Mutations in a minibinder against Marinobacter RNA 2',3'-cyclic phosphodiesterase

The binder covers a surface of Marinobacter RNA 2',3'-cyclic phosphodiesterase made of strands, loops and parts of helices, where acidic side chains lie among aromatic rings, prolines and arginines.

Target sequence: MARLFLGLELPNRVKSNLLEVRETTSGVKGARWQSASQLHLTLVFLGEVNEERMFQLKDALDGNLATVFDLWIEGVGCFGAPSSPRNLWAGTFPEAPVAALHDELRRRLETVGFEFEARRFRPHITLARFRRHSGSVEALLDQWHSEAFGCFPVQEVALFQSTLKPDGSEYTVKERFPLSEPD

Starting binder, 90 residues: GEPVISPETREKLEAFKARMREIREEFERLRSEGASKEEVLAPAEEQEAAARRFSADELEQMKEVLERQLGDPAMRMAGSAVLIALRKAQ

Here is the predicted structure of the unmutated complex.
Amino acid sequence: MARLFLGLELPNRVKSNLLEVRETTSGVKGARWQSASQLHLTLVFLGEVNEERMFQLKDALDGNLATVFDLWIEGVGCFGAPSSPRNLWAGTFPEAPVAALHDELRRRLETVGFEFEARRFRPHITLARFRRHSGSVEALLDQWHSEAFGCFPVQEVALFQSTLKPDGSEYTVKERFPLSEPD
Amino acid sequence: GEPVISPETREKLEAFKARMREIREEFERLRSEGASKEEVLAPAEEQEAAARRFSADELEQMKEVLERQLGDPAMRMAGSAVLIALRKAQ
């Protein structure tokens, strides 16, 4: 059994820009900041997957997932109230191609028996998670809500394995599924 | 509403925009030729480095112009680079 998800890796330069949020912020109570190795965009959560199911998953995702597209990482927001957030995230532009990739991945996985709840997909990159008694991020959001973090081509989807460690989750890439070149 | 930009800064902005288009074209060519992931991303690093050559005042003026041109992907890349350069200059 392996805990898996599908997502996008980020280039090192974009990660460096994102880490500036932590480095230039005067501290927020209860924030658990993501490291460079933890920064990513989640497309589909898969949960625990055994080896037989992993073979089916890899086969279902082979070929023609989507056409390569450019993605801007920009803006900062939160889930939860800004006075007591659940997490802090960086946003993406445009949302349509990321949402389409999310939908196509789920569609293919459903053909091999994965089941997903209907919910709105909100592409984002988690920057920090918060424990109980978190401080406000209102000042941070005022500073960062419209800032830019870079642009890159989305050329492939990564299959990540998540391993829980004492210091938080560790992510390793198990497989990569290339996107198609435009005509 | 016209953006406030000096003639000297406008000339530099046009050269910067031309440079951004050139870098984007190189980026797409490398991708189509099967260059490695790192090789394809190297021109994007050049975009941000190029923006750091301008003063904060120049970057503010360039930002005003570029914000009206974000429908063009090359100009959106240019705008992103200008915003990052402004932040790092402060």

At the start, binder helix 1 lies against target Asp70, Pro153 and Glu181, and helix 2 against Glu9, Pro11 and Arg13. Helix 4 spans target Trp72, Ala148 and Glu20. All structures and effects on binding described here come from computation, not from experiment.

1. Arginine in place of Ser32 is predicted to stabilize the complex. The helix 1 serine has no consistent partner, and the longer arginine only grazes target Glu181, while binder Pro73 gains contact with target Trp72. Attraction to the acidic surface may contribute. The mutation is kept.

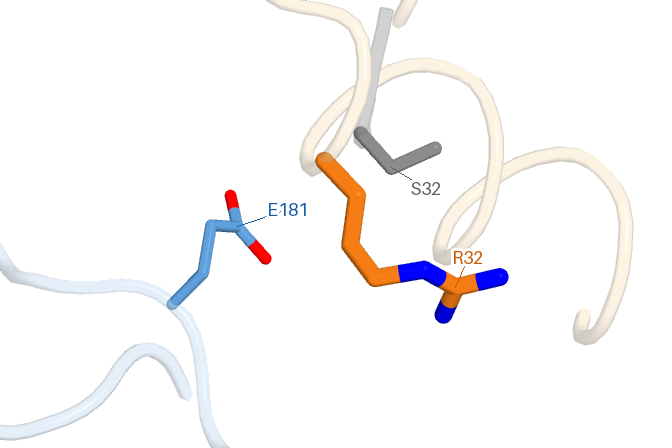
Arginine in place of Ser32 near target Glu181, with the old side chain gray, the new one orange and the target blue. Each close-up shows one of several predicted models, with close polar atoms joined by dashes; only those that persist from model to model count as bonds in the text.

2. With asparagine in place of Glu48, the mutant scores far below the best design so far and is set aside. The helix 2 glutamate hydrogen-bonds to target Asn17. The mutant cannot be placed reliably on the target, so lost charge or reach is only a possible cause.

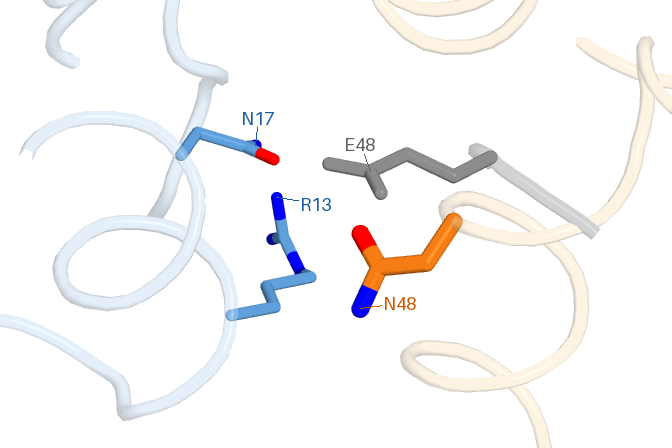
Asparagine in place of Glu48, overlaid on the earlier pose, with target Arg13 and Asn17.

3. Glutamate in place of Gln47 is predicted to be strongly deleterious. The glutamine, also in helix 2, only brushes target Arg13 and Cys151, which does not explain so large an effect, and the mutant's position on the target is uncertain. Gln47 stays.

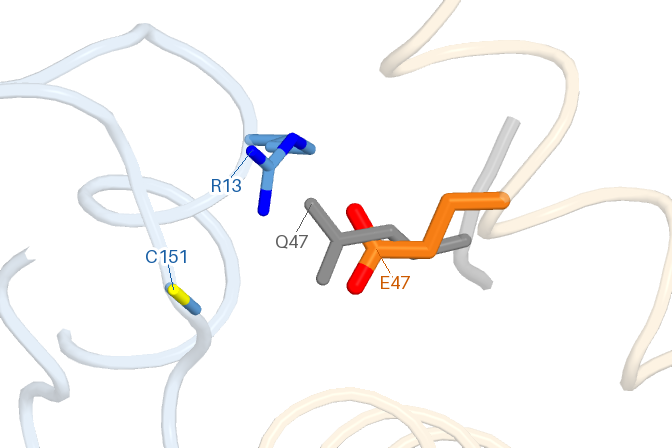
Glutamate in place of Gln47, overlaid on the earlier pose, with target Arg13 and Cys151.

4. Serine in place of Ile84 is predicted to destabilize the complex greatly. From helix 4, the isoleucine rests against target Ala148 and Phe149. A small polar side chain probably cannot cover this nonpolar patch, although no dependable model of the mutant complex emerges. Ile84 is retained.

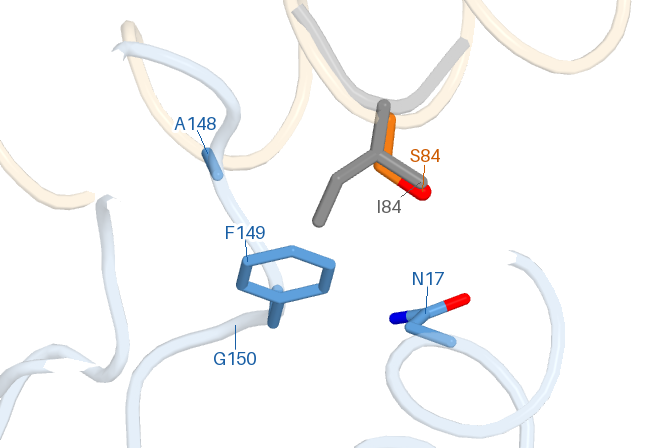
Serine in place of Ile84, overlaid on the earlier pose, with target Asn17, Ala148 and Phe149.

5. A mutant with aspartate in place of Leu41 and arginine in place of Gln90 is predicted to bind far better, and both mutations are carried forward. In the preceding model, neither original residue holds a steady contact. Asp41, in helix 2, meets target Pro11 and forms a salt bridge with target Arg13, while Arg90 remains free at the chain's end. Binder Met77 gains contact with target Trp72 and Cys151, and target Asn17 exchanges a hydrogen bond from binder Lys88 for packing with Ile84. The new salt bridge is a plausible cause, but neither mutation is tested alone.

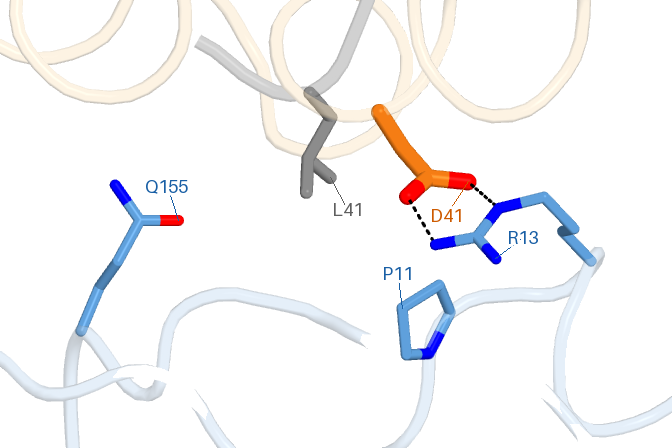
Aspartate in place of Leu41, with target Pro11, Arg13 and Gln155.

6. Lysine in place of Leu83 is predicted to be beneficial and is adopted. Like the leucine, this helix 4 lysine lies against target Ala148, but it also hydrogen-bonds to the backbone of target Ser146. Its hydrocarbon stem appears to preserve the packing while its amine adds a polar contact.

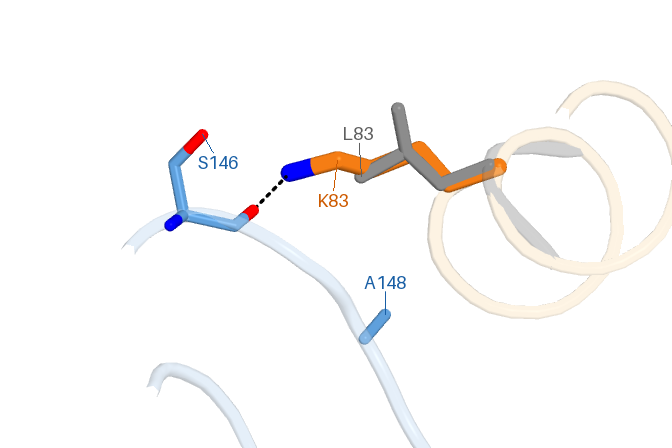
Lysine in place of Leu83, with target Ser146 and Ala148.

7. Leucine in place of Arg76 scores far below the best design so far. The helix 4 arginine covers target Trp72 and Phe93 and forms a salt bridge with Glu74, whereas leucine keeps only Trp72. Binder Lys83 now pairs with Glu74, apparently without making up for this loss or for packing lost by binder Arg31, Pro73 and Ile84. Arg76 stays.

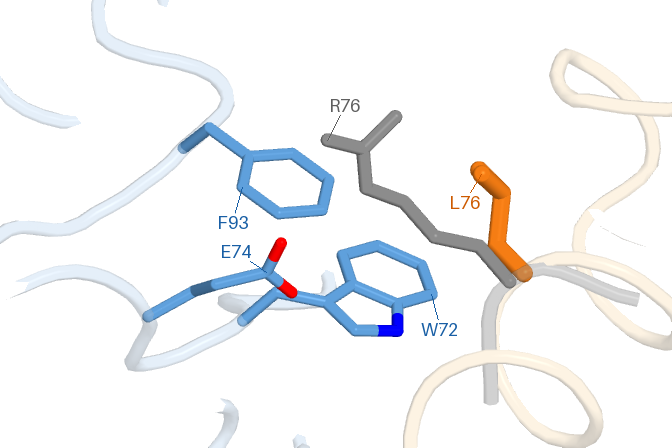
Leucine in place of Arg76, with target Trp72, Glu74 and Phe93.

8. Leucine in place of Arg68 is predicted to be neutral and is not kept. Neither side chain at this helix 3 position engages the target, which probably explains the tolerance.

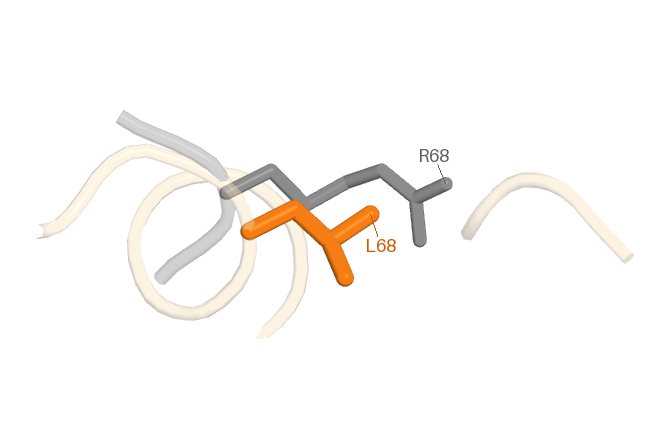
Leucine in place of Arg68, with no target residue close enough to be drawn.

9. With aspartate in place of Glu45, the design is predicted to bind worse. The helix 2 glutamate lies along target Arg13, which the shorter aspartate scarcely reaches. Binder Asp41 and Ala44 gain packing with Arg13, but binder Glu48 loses it, and Phe27 and Met77 also give up packing. Since the charge is unchanged, length seems to matter, and Glu45 is retained.

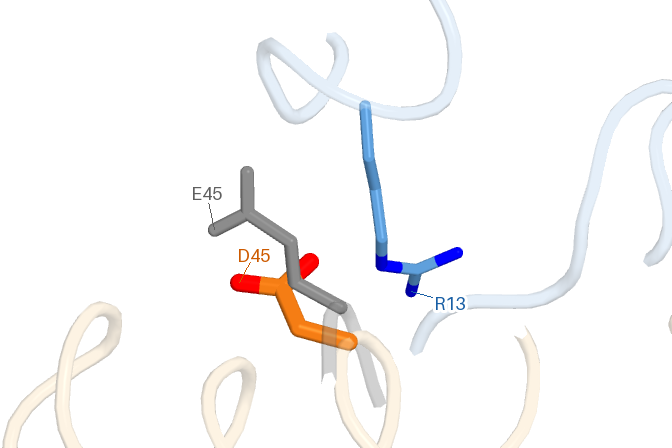
Aspartate in place of Glu45, with target Arg13.

10. Valine in place of Arg76, together with asparagine in place of Arg87, is predicted to destabilize the complex severely. Valine still contacts target Trp72 and Phe93 but cannot pair with Glu74. Further along helix 4, asparagine keeps only target Trp144, losing the arginine's salt bridges to Glu20 and Glu147 and its hydrogen bond to the Ala148 backbone. New salt bridges from binder Lys83 and Arg90 apparently do not compensate. The cost cannot be divided between the mutations, and both are dropped.

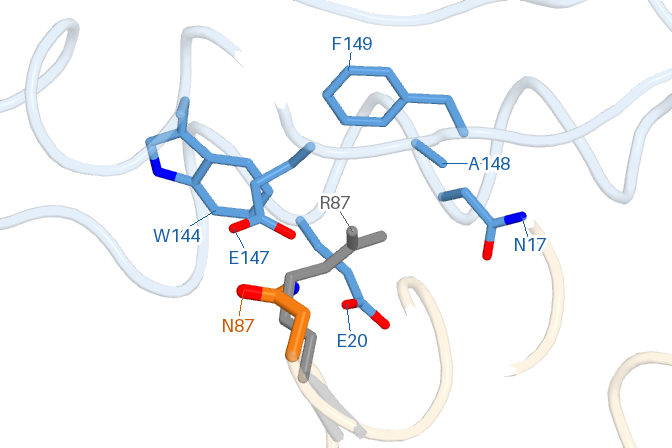
Asparagine in place of Arg87, with target Glu20, Trp144, Glu147 and Ala148.

11. Asparagine in place of Arg31 is predicted to be deleterious and is discarded. From helix 1, the arginine lies against target Val68 and Gln155, hydrogen-bonds to the Leu179 backbone and pairs with Glu181. Asparagine only skims this area, suggesting a need for length, positive charge or both.

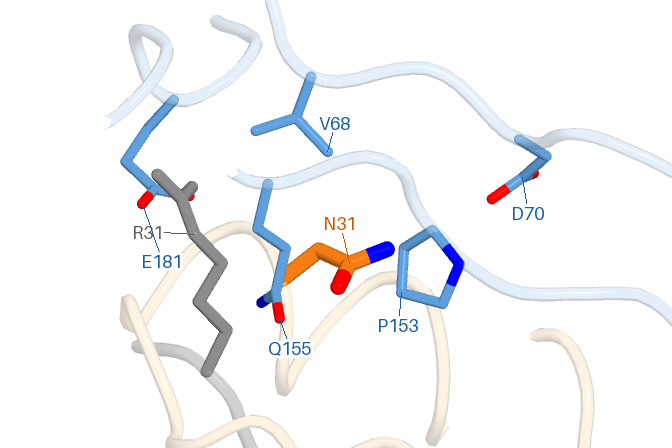
Asparagine in place of Arg31, with the old binder overlaid on the new pose, near target Val68, Gln155 and Glu181.

12. The mutant with glutamate in place of Phe27 and asparagine in place of Arg76 scores below the best design so far. In helix 1, glutamate retains little of the ring's contact with target Pro153. Asn76 stays against target Trp72 and hydrogen-bonds to Asp70, but loses Phe93 and Glu74, while binder Pro73 and Met77 lose their packing. The missing Glu74 salt bridge fits the other Arg76 mutants, although either mutation could contribute. Neither is kept.

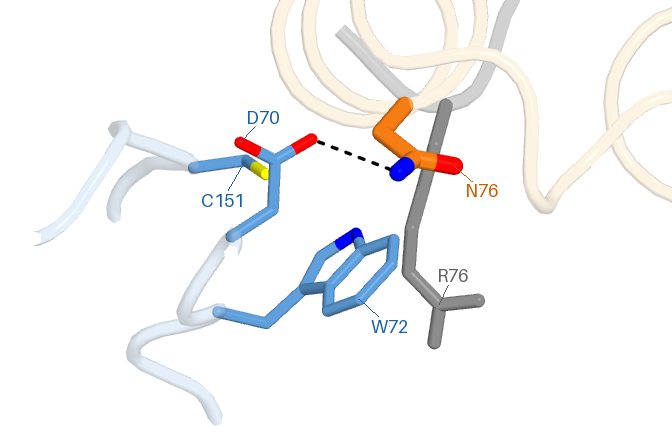
Asparagine in place of Arg76, with the old binder overlaid on the new pose, near target Asp70, Trp72 and Cys151.

13. Arginine in place of Glu28 gives a mutant predicted to bind worse. The helix 1 glutamate sits near the like charge of target Glu181, so a reversal might be expected to help, but the arginine finds no lasting partner. Binder Met77 also loses contact with target Trp72. The local contacts do not explain the result, and Glu28 stays.

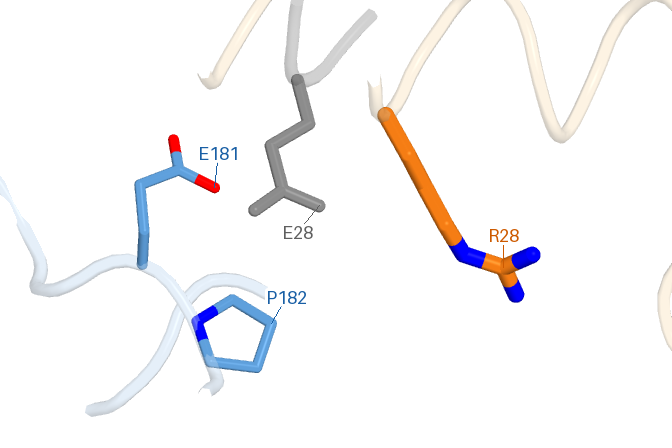
Arginine in place of Glu28, with target Glu181 and Pro182.

14. Alanine in place of Glu28 scores about level with the best design so far and is not adopted. It removes the negative charge near target Glu181 without adding a contact, suggesting that any repulsion there costs little.

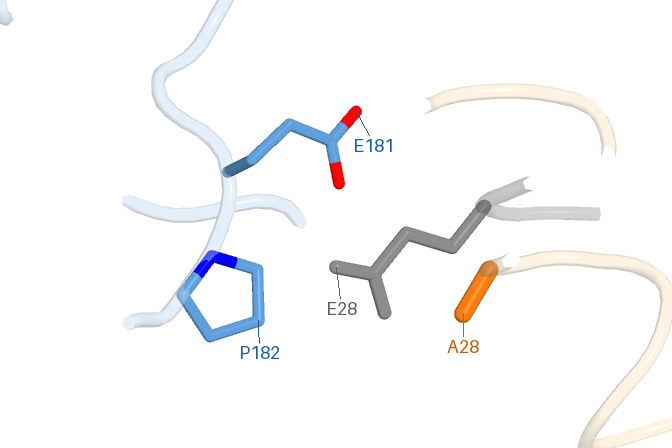
Alanine in place of Glu28, with target Glu181 and Pro182.

15. Histidine in place of Lys37 is predicted to be highly deleterious. The helix 2 lysine forms salt bridges with target Glu9 and Glu156, despite the nearby target Arg176. Histidine, shorter and mostly uncharged, touches and hydrogen-bonds to Glu156 but makes neither bridge. This acidic pair probably needs a full positive charge, and Lys37 remains.

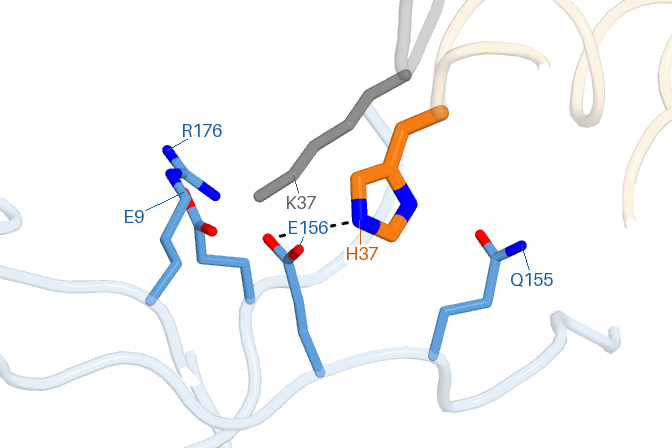
Histidine in place of Lys37, with target Glu9, Glu156 and Arg176.

16. Glutamine in place of Phe27 scores above the best design so far and is carried forward. Glutamine makes only glancing contact with target Pro153, where the ring rested. However, binder Arg31 now settles against Pro153, and binder Arg32 hydrogen-bonds to the backbone of target Pro182. The benefit may therefore arise indirectly, through neighbors in helix 1.

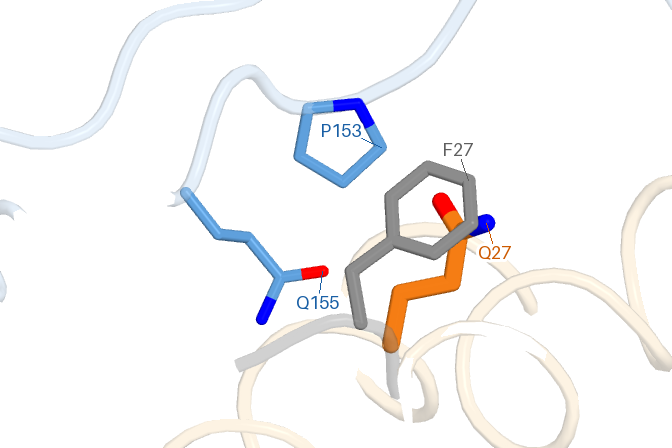
Glutamine in place of Phe27, with target Pro153 and Gln155.

17. Tryptophan in place of Glu48 is predicted to destabilize the complex and is dropped. The ring lies against target Arg13 and Gly150, but the glutamate's salt bridge to Arg13 and hydrogen bond to Asn17 disappear, as does the bond from binder Ser80 to the Gly150 backbone. Together with the asparagine mutant, this suggests that the site prefers a carboxylate.

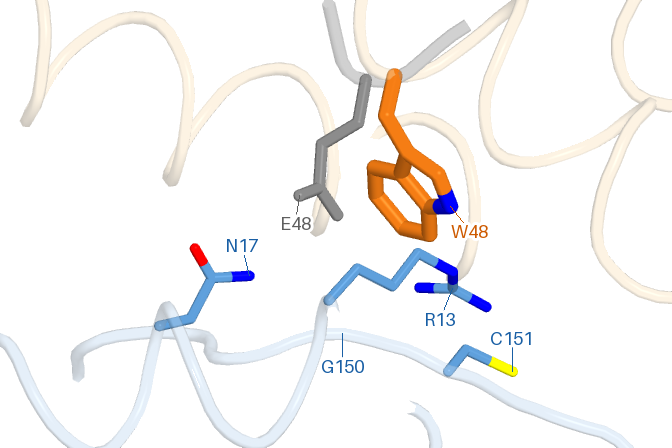
Tryptophan in place of Glu48, with target Arg13, Asn17 and Gly150.

18. Aspartate in place of Glu28 is predicted to be neutral, so the glutamate stays. The shorter acid no longer lies close to target Glu181 and gains no partner. As with alanine, relieving that proximity brings no evident benefit.

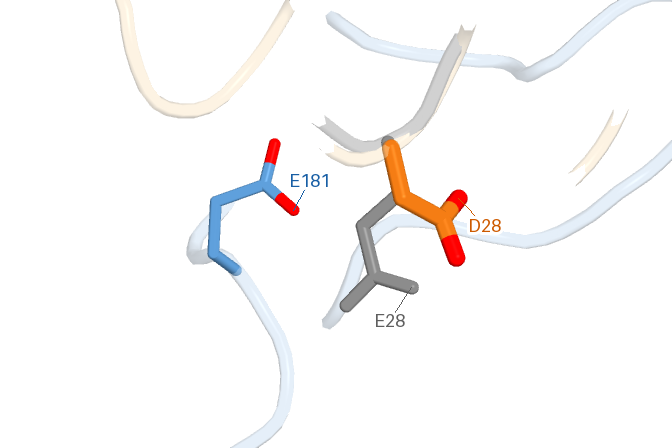
Aspartate in place of Glu28, with target Glu181.

The best design overall is mutant 16, which carries Gln27, Arg32, Asp41, Lys83 and Arg90. It is predicted to bind far better than the starting design, and its interface is modelled with confidence.

Final binder sequence: GEPVISPETREKLEAFKARMREIREEQERLRREGASKEEVDAPAEEQEAAARRFSADELEQMKEVLERQLGDPAMRMAGSAVKIALRKAR

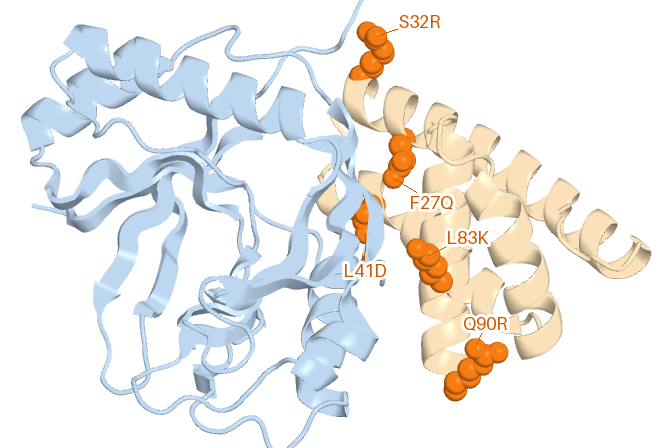
The final complex, with the target pale blue, the binder pale orange and the side chains that differ from the start as orange spheres.

The predictions favor long, positively charged binder side chains facing the target's acids: Arg31 at Glu181, Lys37 at Glu9 and Glu156, and Arg76 at Glu74, where it also covers Trp72 and Phe93. Binder Arg87 fits this pattern at target Glu20 and Glu147, although it is changed only in a double mutant. Around target Arg13 the preference reverses, toward full-length glutamates at binder positions 45 and 48 and probably aspartate at 41.

Near target Ala148, the models favor nonpolar Ile84 and a lysine at 83 that both packs and reaches the target backbone. They also prefer arginine at binder position 32 and glutamine at 27 and 47, for less clear reasons. Binder position 68 tolerates leucine, and 28 tolerates alanine or aspartate but not arginine. The predictions argue against shortening or neutralizing the salt-bridging side chains, trading Glu48 for aromatic bulk, adding an acid at 47, or putting a small polar residue at 84.